# Design review: a nanobody against a WD40/YVTN/BNR-like repeat protein

## The starting interface

The target was a WD40/YVTN/BNR-like repeat-containing protein from Actinomycetes, possibly a single domain of it.

Target sequence: MSDPVDGKFRILSTSNGGRSWSVLPSVGMPDTTGEGAFAASGDCLVTAGRSAFIITGGAQSRVLRSDDRGRTWTTAASAIPAGDAAGGFALAFADPRHGIVVGGDFADPTDNTDAAAYTRDGGRTWTGGIDLTHVGEDVAFVGGGHRVAIATGTYRGSSGTSLTRDGGRTWQRLSDQGFHAVKCVPGGTCWGAGATGQVGVLRIR

Starting nanobody: EVQLVESGGGLVQAGGSLRLSCVASGIISIGYPMAWYRQPPGNERDWVATIYPFATKYADSVKGRFTVSRDNAKNTLYLQMNSLEPEDTATYYCWDEYYDIWGQGTLVTVSS

The predicted pose of the binder on its target:
């Protein structure tokens, strides 16, 4: 996926293991003028089952969902405040119905009001109004369920890592150490990649 | 280590154009805010423009004449300067907000 061209995201597809790529037709892509996807963590586009999801920021912050391998997309408000440097930055889905979005505002990175939202209906609606204590650059579910996840971020005076055990409804700050990206493996081990090549390991039971 | 190197400065007549480049090296997330500043001779460093993840903002004195763009594949920030005026004479610096680092600067001189 790339930044919008003529007001629409371009979706690249491969069917041969990445040996060649083609751009899918844009007719099924909604207008995204003034929106973008934050590329730094790599989790602005994710999949769950047969579904794909994109989180945006800018003029609006929305979650785009496709159930047909990127040919057509539906939209829902992400419940993350939007702006020039603001919106959803990353999302994760534990399964096709349960997901979390995190974000913030790089122009005001110490204000993390409304920086998280969750869905229980596959991204058709999002419940927001959930604060973090750091910028939300990335999020990952822990283990095989949809209740436990890690959110992390670090940017100019805003840094930390937080845990939810209730599917994104509430968050507990675990550490002042923030990362740009987080991945979790089965068994509850999570790995963070940080600003100066730092690598962190966290085990969740 | 992240390093920033500006280039493309030089002497130009009033009304002319220049394009400055800022090449970043090291591991950088290109999605973070970056900015152009300038320091006129004998003066303080002034903000010129900032590229944000979802928008670009300009100082009033350069709106409509200067354009910032980014080439992620080349890890390069650009400043296209058109309709240059003698008051645009300055050393131009790029700034990476995430690492809080500056380039060495490139001198632009606009003659009457």
């Amino acid at each position: 996926m790339s930044d919008p061209v003529d007001g629409k995201f371009r979706i690249l597809s491969t069917s041969n293991g990445g040996r060649s790529w083609s751009v899918l037709p844009s007719v099924g892509m909604p207008d995204t003028t003034g929106e973008g996807a934050f590329a730094a963590s790599g989790d602005c586009l994710v999949t769950a089952g047969r579904s794909a999801f994109i989180i945006t920021g800018g003029a609006q912050s929305r979650v785009l969902r496709s159930d047909d391998r990127g040919r057509t997309w539906t939209t829902a408000a992400s419940a993350i405040p939007a702006g020039d440097a603001a919106g959803g930055f990353a999302l994760a889905f534990a399964d096709p119905r349960h997901g979390i979005v995190v974000g913030g505002d790089f122009a005001d990175p110490t204000d993390n009001t409304d920086a998280a939202a969750y869905t229980r209906d596959g991204g058709r609606t999002w419940t927001g109004g959930i604060d973090l204590t750091h910028v939300g650059e990335d999020v990952a579910f822990v283990g095989g369920g949809h209740r436990v996840a890690i959110a992390t971020g670090t940017y100019r005076g805003s840094s930390g890592t937080s845990l939810t055990r209730d599917g994104g409804r509430t968050w507990q700050r675990l550490s002042d150490q923030g990362f740009h990206a987080v991945k979790c493996v089965p068994g509850g081990t999570c790995w963070g990649a940080g600003a100066t090549g730092q690598v962190g390991v966290l085990r969740i039971r | 280590e992240v390093q920033l190197v500006e280039s493309g400065g030089g002497l130009v007549q009033a009304g002319g154009s220049l394009r400055l480049s800022c090449v970043a090296s090291g591991i950088i997330s290109i999605g973070y805010p970056m900015a152009w500043y300038r320091q006129p001779p004998g003066n303080e460093r002034d903000w010129v423009a900032t590229i944000y993840p979802f928008a670009t903002k300009y100082a009033d004195s350069v709106k409509g004449r200067f354009t910032v763009s980014r080439d992620n594949a080349k890890n390069t920030l650009y400043l296209q300067m058109n309709s240059l005026e003698p008051e645009d004479t300055a050393t131009y610096y790029c700034w990476d907000e995430y690492y809080d680092i500056w380039g060495q600067g490139t001198l632009v001189t606009v003659s009457s």

All structures here were predicted, and every verdict on binding was computed from them rather than measured. Numbering runs sequentially along each chain, without an antibody scheme, and replacements always refer to the binder.

In CDR1, Y32 lay against target F38, A40, F106 and Y155 and hydrogen-bonded to E137 and H180, while neighboring P33 touched target F106 and Y155. In CDR2, F54 nestled among target G36–F38, G57, G58, D84–A86 and F89, making a backbone hydrogen bond to D84. Binder Y52, P53, A55 and K57 gathered around target D84 and A85. In CDR3, E97 and Y98 met the target around Y155. This design was the first lead, and each mutant was built on and compared with the current lead.

## CDR1 and CDR2 around target F38 and D84

Y52→W with F54→S, both in CDR2, ranked far worse. No reliable binding pose emerged. Serine would leave most of the phenylalanine's space empty, and tryptophan might crowd target D84 and A85, but the two effects could not be separated.

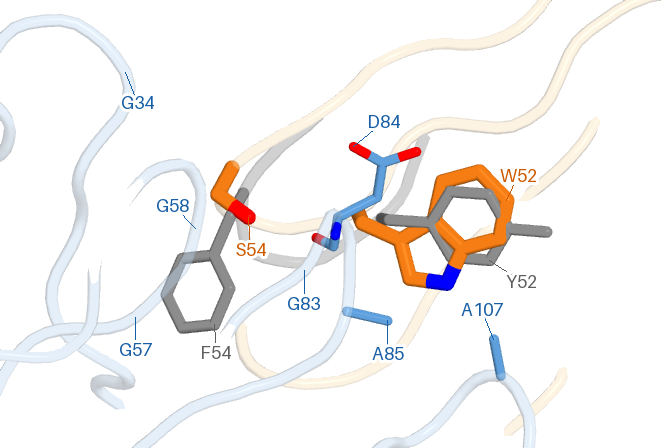
Y52→W and F54→S laid onto the earlier pose near target G57, G58, D84 and A85, with old side chains gray, new ones orange and target residues blue. The close-ups each come from a single predicted structure, whose polar contacts are dashed; a bond that most other predictions lack is treated as absent in the text.

The CDR1 pair S29→G and Y32→F was predicted to weaken binding. The mutant could not be placed with confidence. S29 had made no consistent contact, so suspicion fell on the missing Y32 hydroxyl, a natural partner for target E137 and H180, although glycine might also have loosened the loop.

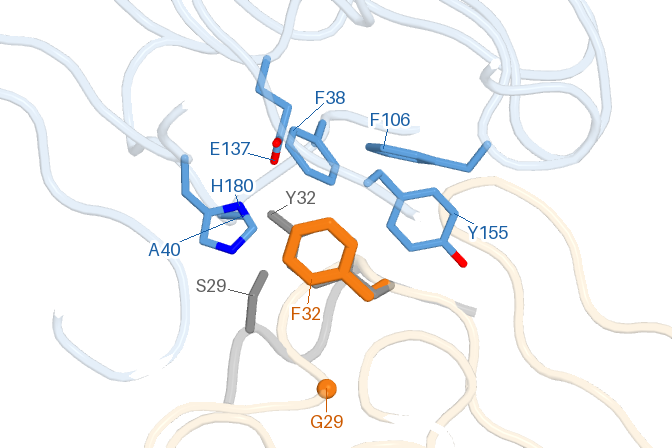
Y32→F and S29→G, with target F38, F106, E137 and H180.

Combining P53→T and F54→Y in CDR2 was predicted to be strongly deleterious. The pose became uncertain. Proline had touched target A85 and F106 and may have shaped the loop, while an added hydroxyl might not fit the close surroundings of F54.

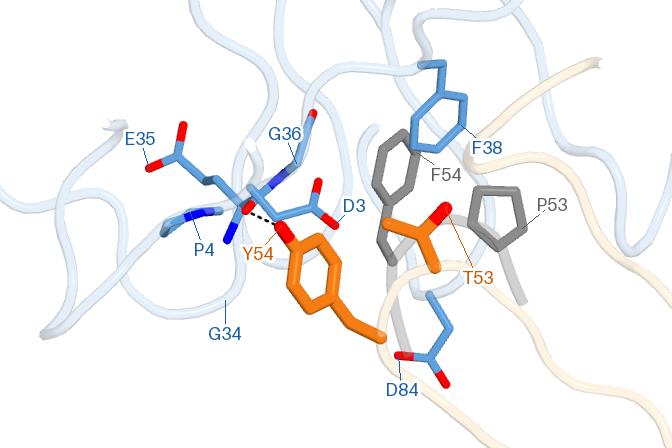
P53→T and F54→Y, with target G36, F38 and D84.

P33→I in CDR1 with D100→T in CDR3 ranked better and became the current lead. Isoleucine kept proline's contact with target F106 and exchanged Y155 for A107, a nonpolar patch suited to a branched hydrocarbon. T100 grazed target R156, where aspartate had made no lasting contact. Either replacement could have contributed.

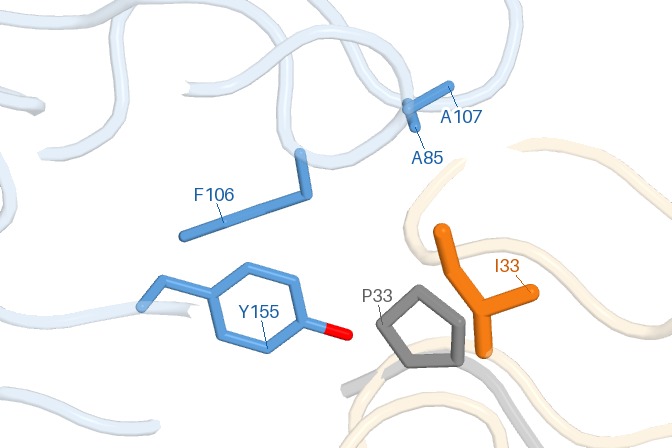
P33→I, with target A85, F106, A107 and Y155.

Y32→D in CDR1 with F54→L in CDR2 was predicted to destabilize the complex severely. With both rings gone, no dependable pose remained. Aspartate would bring negative charge near target E137, and leucine lacks phenylalanine's broad, flat face.

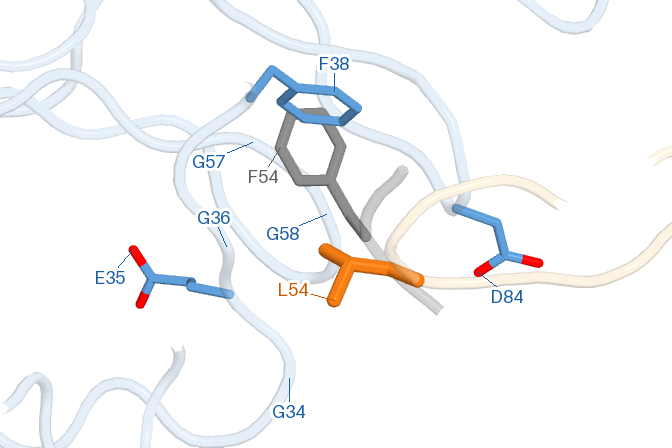
F54→L, with target G36, F38, G57, G58 and D84.

The mutant carrying I28→D in CDR1 and Y52→I in CDR2 ranked much worse. Position 28 lost a faint contact with target G197, and binder I33 lost target A107, yet I52 still touched target D84 and A85 as tyrosine had. These small shifts did not explain so large a drop.

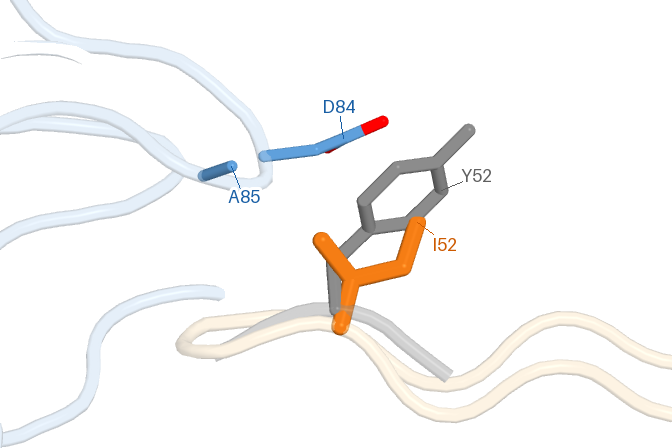
Y52→I, with target D84 and A85.

## CDR3 and CDR1 around target Y155

Two CDR3 replacements, Y98→N and T100→V, were predicted to strengthen binding and were carried forward. Tyrosine had rested against target Y155 and R156. Asparagine kept the Y155 contact and hydrogen-bonded to the R156 backbone, a good use for a short amide. V100 lost threonine's slight touch on that arginine, so the new bond was the likelier, though unproven, cause.

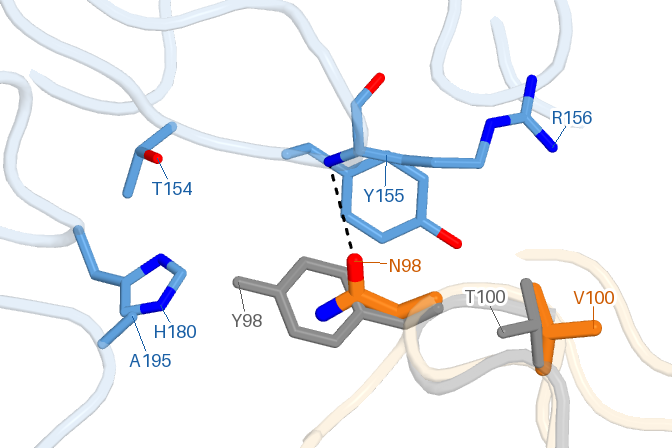
Y98→N and T100→V, with target Y155, R156 and H180.

Y32→D in CDR1 plus N98→D in CDR3 ranked far below the current lead. The model found no convincing pose. Besides removing the Y32 ring, the pair replaced the N98 amide with a carboxylate, which cannot donate a hydrogen bond to the target backbone.

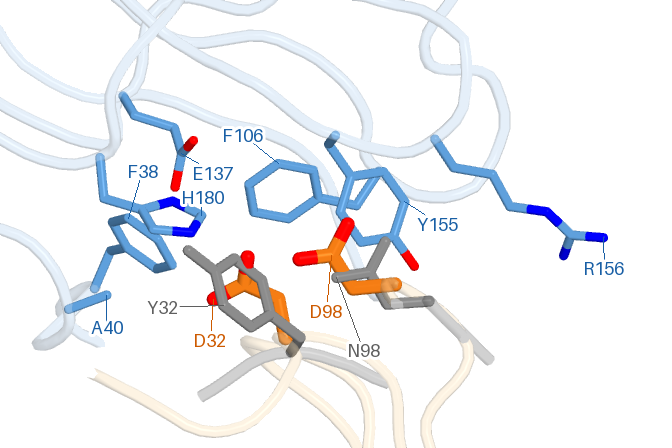
Y32→D and N98→D, with target E137, Y155, R156 and H180.

At the same positions, Y32→F and N98→L were predicted to weaken binding greatly. F32 still lay against target F38, A40, F106 and Y155, but the hydrogen bonds to E137 and H180 disappeared. L98 touched target Y155 and R156 without the backbone bond, and binder I33 lost target F106. Nonpolar contact apparently could not substitute for the polar links.

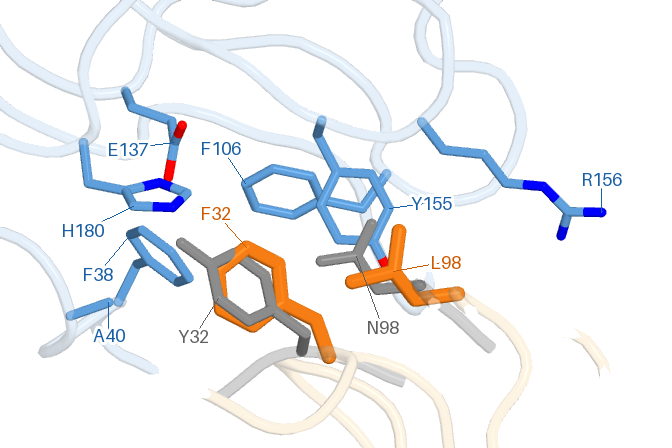
Y32→F and N98→L, with target E137, Y155, R156 and H180.

## The loops bordering target F106

A large loss in predicted binding followed I33→E in CDR1 with Y52→N in CDR2. The pose was unresolved. Glutamate would put a charge where isoleucine had met nonpolar target A85, F106 and A107, and asparagine offered less surface than tyrosine beside target D84.

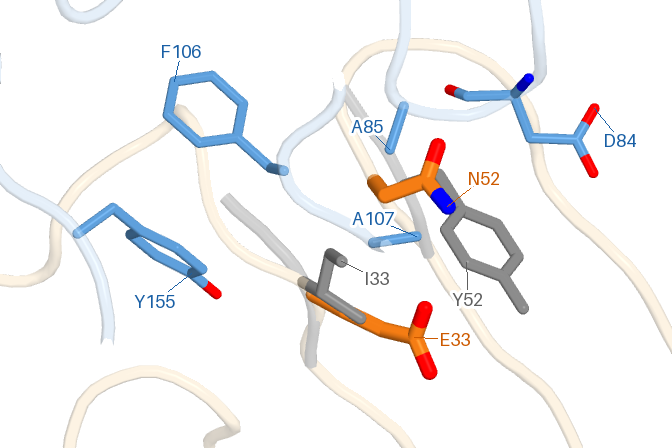
I33→E and Y52→N laid onto the earlier pose, with target D84, A85, F106 and A107.

G31→M in CDR1 with P53→F in CDR2 ranked worse. M31 lost glycine's light contact with target F38, and position 53 moved from target A85 to F38. Binder F54 no longer touched that phenylalanine, and binder E97 lost its hydrogen bond to target Y155, suggesting that the added bulk disturbed the fit.

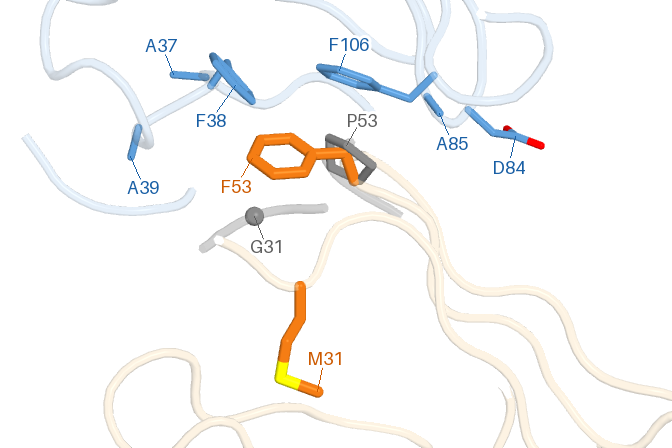
P53→F and G31→M, with target F38, A85 and F106.

Pairing F54→N in CDR2 with E97→W in CDR3 was predicted to be highly deleterious. No trustworthy pose was obtained. Asparagine put a small polar group in the largely nonpolar F54 site, while tryptophan gave up glutamate's salt bridge to target R156 and might have crowded Y155.

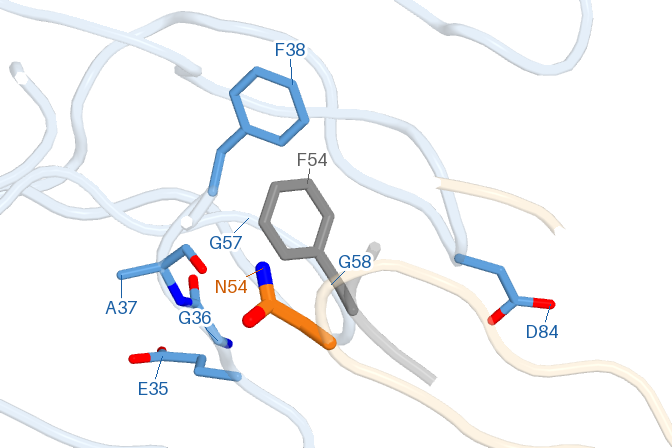
F54→N laid onto the earlier pose, with target G36, F38, G57, G58 and D84.

G31→N in CDR1 with E97→H in CDR3 was predicted to stabilize the complex, giving a new lead. Histidine sacrificed the salt bridge but hydrogen-bonded to target Y155 and R156, added a backbone bond to R156, and lay against both. N31 only brushed target F38 and A40, where glycine had brushed F38. The compact polar ring plausibly supplied the gain, though it was never tested alone.

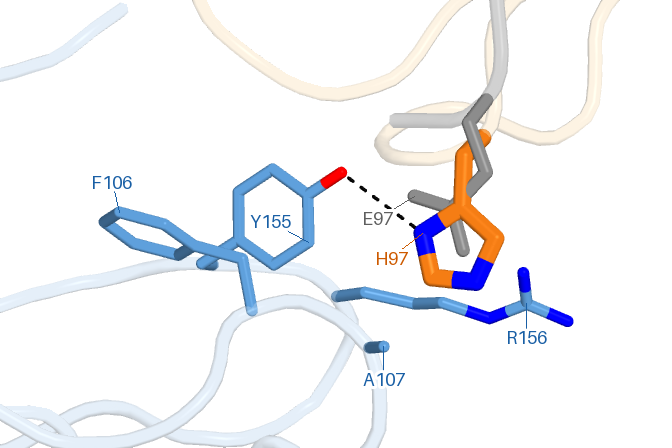
E97→H, with target F106, Y155 and R156.

## Across the interface, from target D84 to E137

Y32→F in CDR1 together with F54→I in CDR2 ranked far worse. The binder could not be positioned reliably. The pair removed the hydroxyl facing target E137 and H180 and put a branched side chain where a flat ring had met the target's glycine-rich loops.

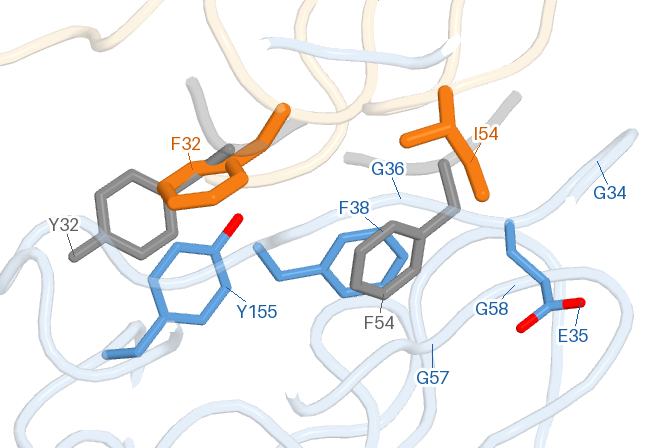
F54→I and Y32→F, with target G36, F38, G57, G58 and Y155.

Predicted binding weakened sharply with P53→Q in CDR2 and N98→V in CDR3. The pose was again uncertain. Glutamine is more polar and flexible than the proline that had touched target F38 and A85, and valine's side chain cannot hydrogen-bond to the target R156 backbone.

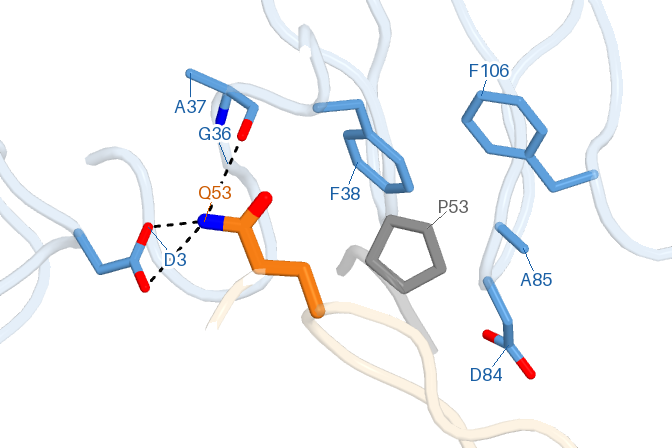
P53→Q, with target F38, D84, A85 and F106.

Y32→N in CDR1 and Y52→L in CDR2 were predicted to destabilize the complex substantially. No credible pose resulted. Asparagine was probably too short to reproduce tyrosine's bonds to target E137 and H180, and leucine removed the ring beside target D84 and A85.

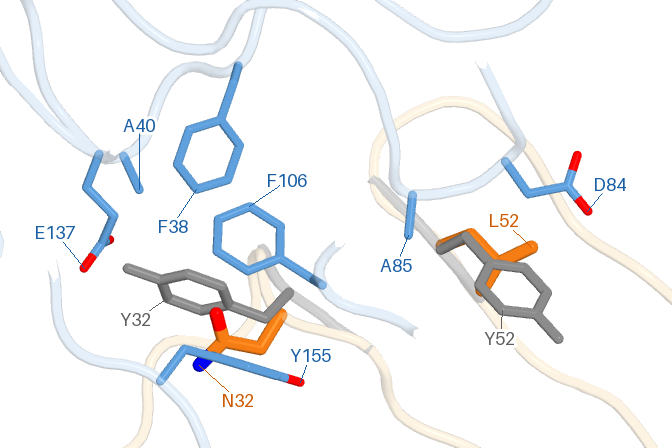
Y32→N and Y52→L, with target D84, A85, E137 and Y155.

## The resulting complex

The best design carried G31→N, P33→I, E97→H, Y98→N and D100→V, the last by way of threonine. It ranked far better than the start, and its interface was predicted with confidence.

Final nanobody: EVQLVESGGGLVQAGGSLRLSCVASGIISINYIMAWYRQPPGNERDWVATIYPFATKYADSVKGRFTVSRDNAKNTLYLQMNSLEPEDTATYYCWDHNYVIWGQGTLVTVSS

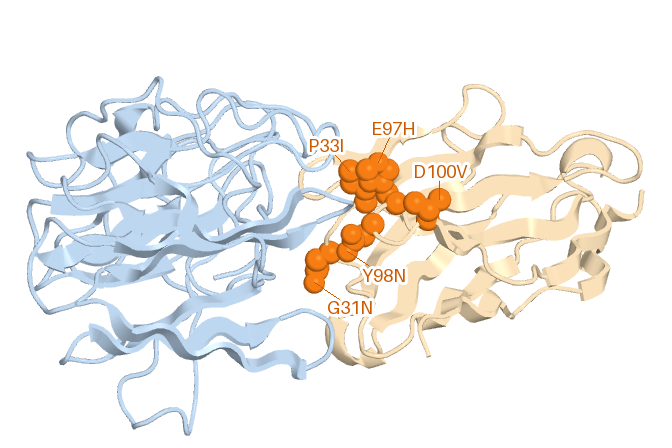
The whole final complex, with the target pale blue, the binder pale orange and side chains that differ from the start as orange spheres.

## What this target wants

The predictions favored two aromatic anchors on the binder: tyrosine at 32, with its hydroxyl reaching target E137 and H180, and phenylalanine at 54, among the loops around target F38, G57 and D84. Every mutant altering either ranked worse, even with a similar side chain. The same held for binder Y52 and P53, although all replacements came in pairs, leaving individual effects uncertain.

Around the anchors, the models preferred nonpolar isoleucine at 33 against target A85, F106 and A107, and compact hydrogen-bonding side chains, H97 and N98, against target Y155 and R156. Binder K57 kept a salt bridge to target D84 but was never varied, and positions 31 and 100 contributed little direct contact.

The predictions argued against acidic residues at 32, 33 or 98, purely nonpolar side chains at 32 or 98, extra bulk at 53 or 97, and any departure from phenylalanine at 54.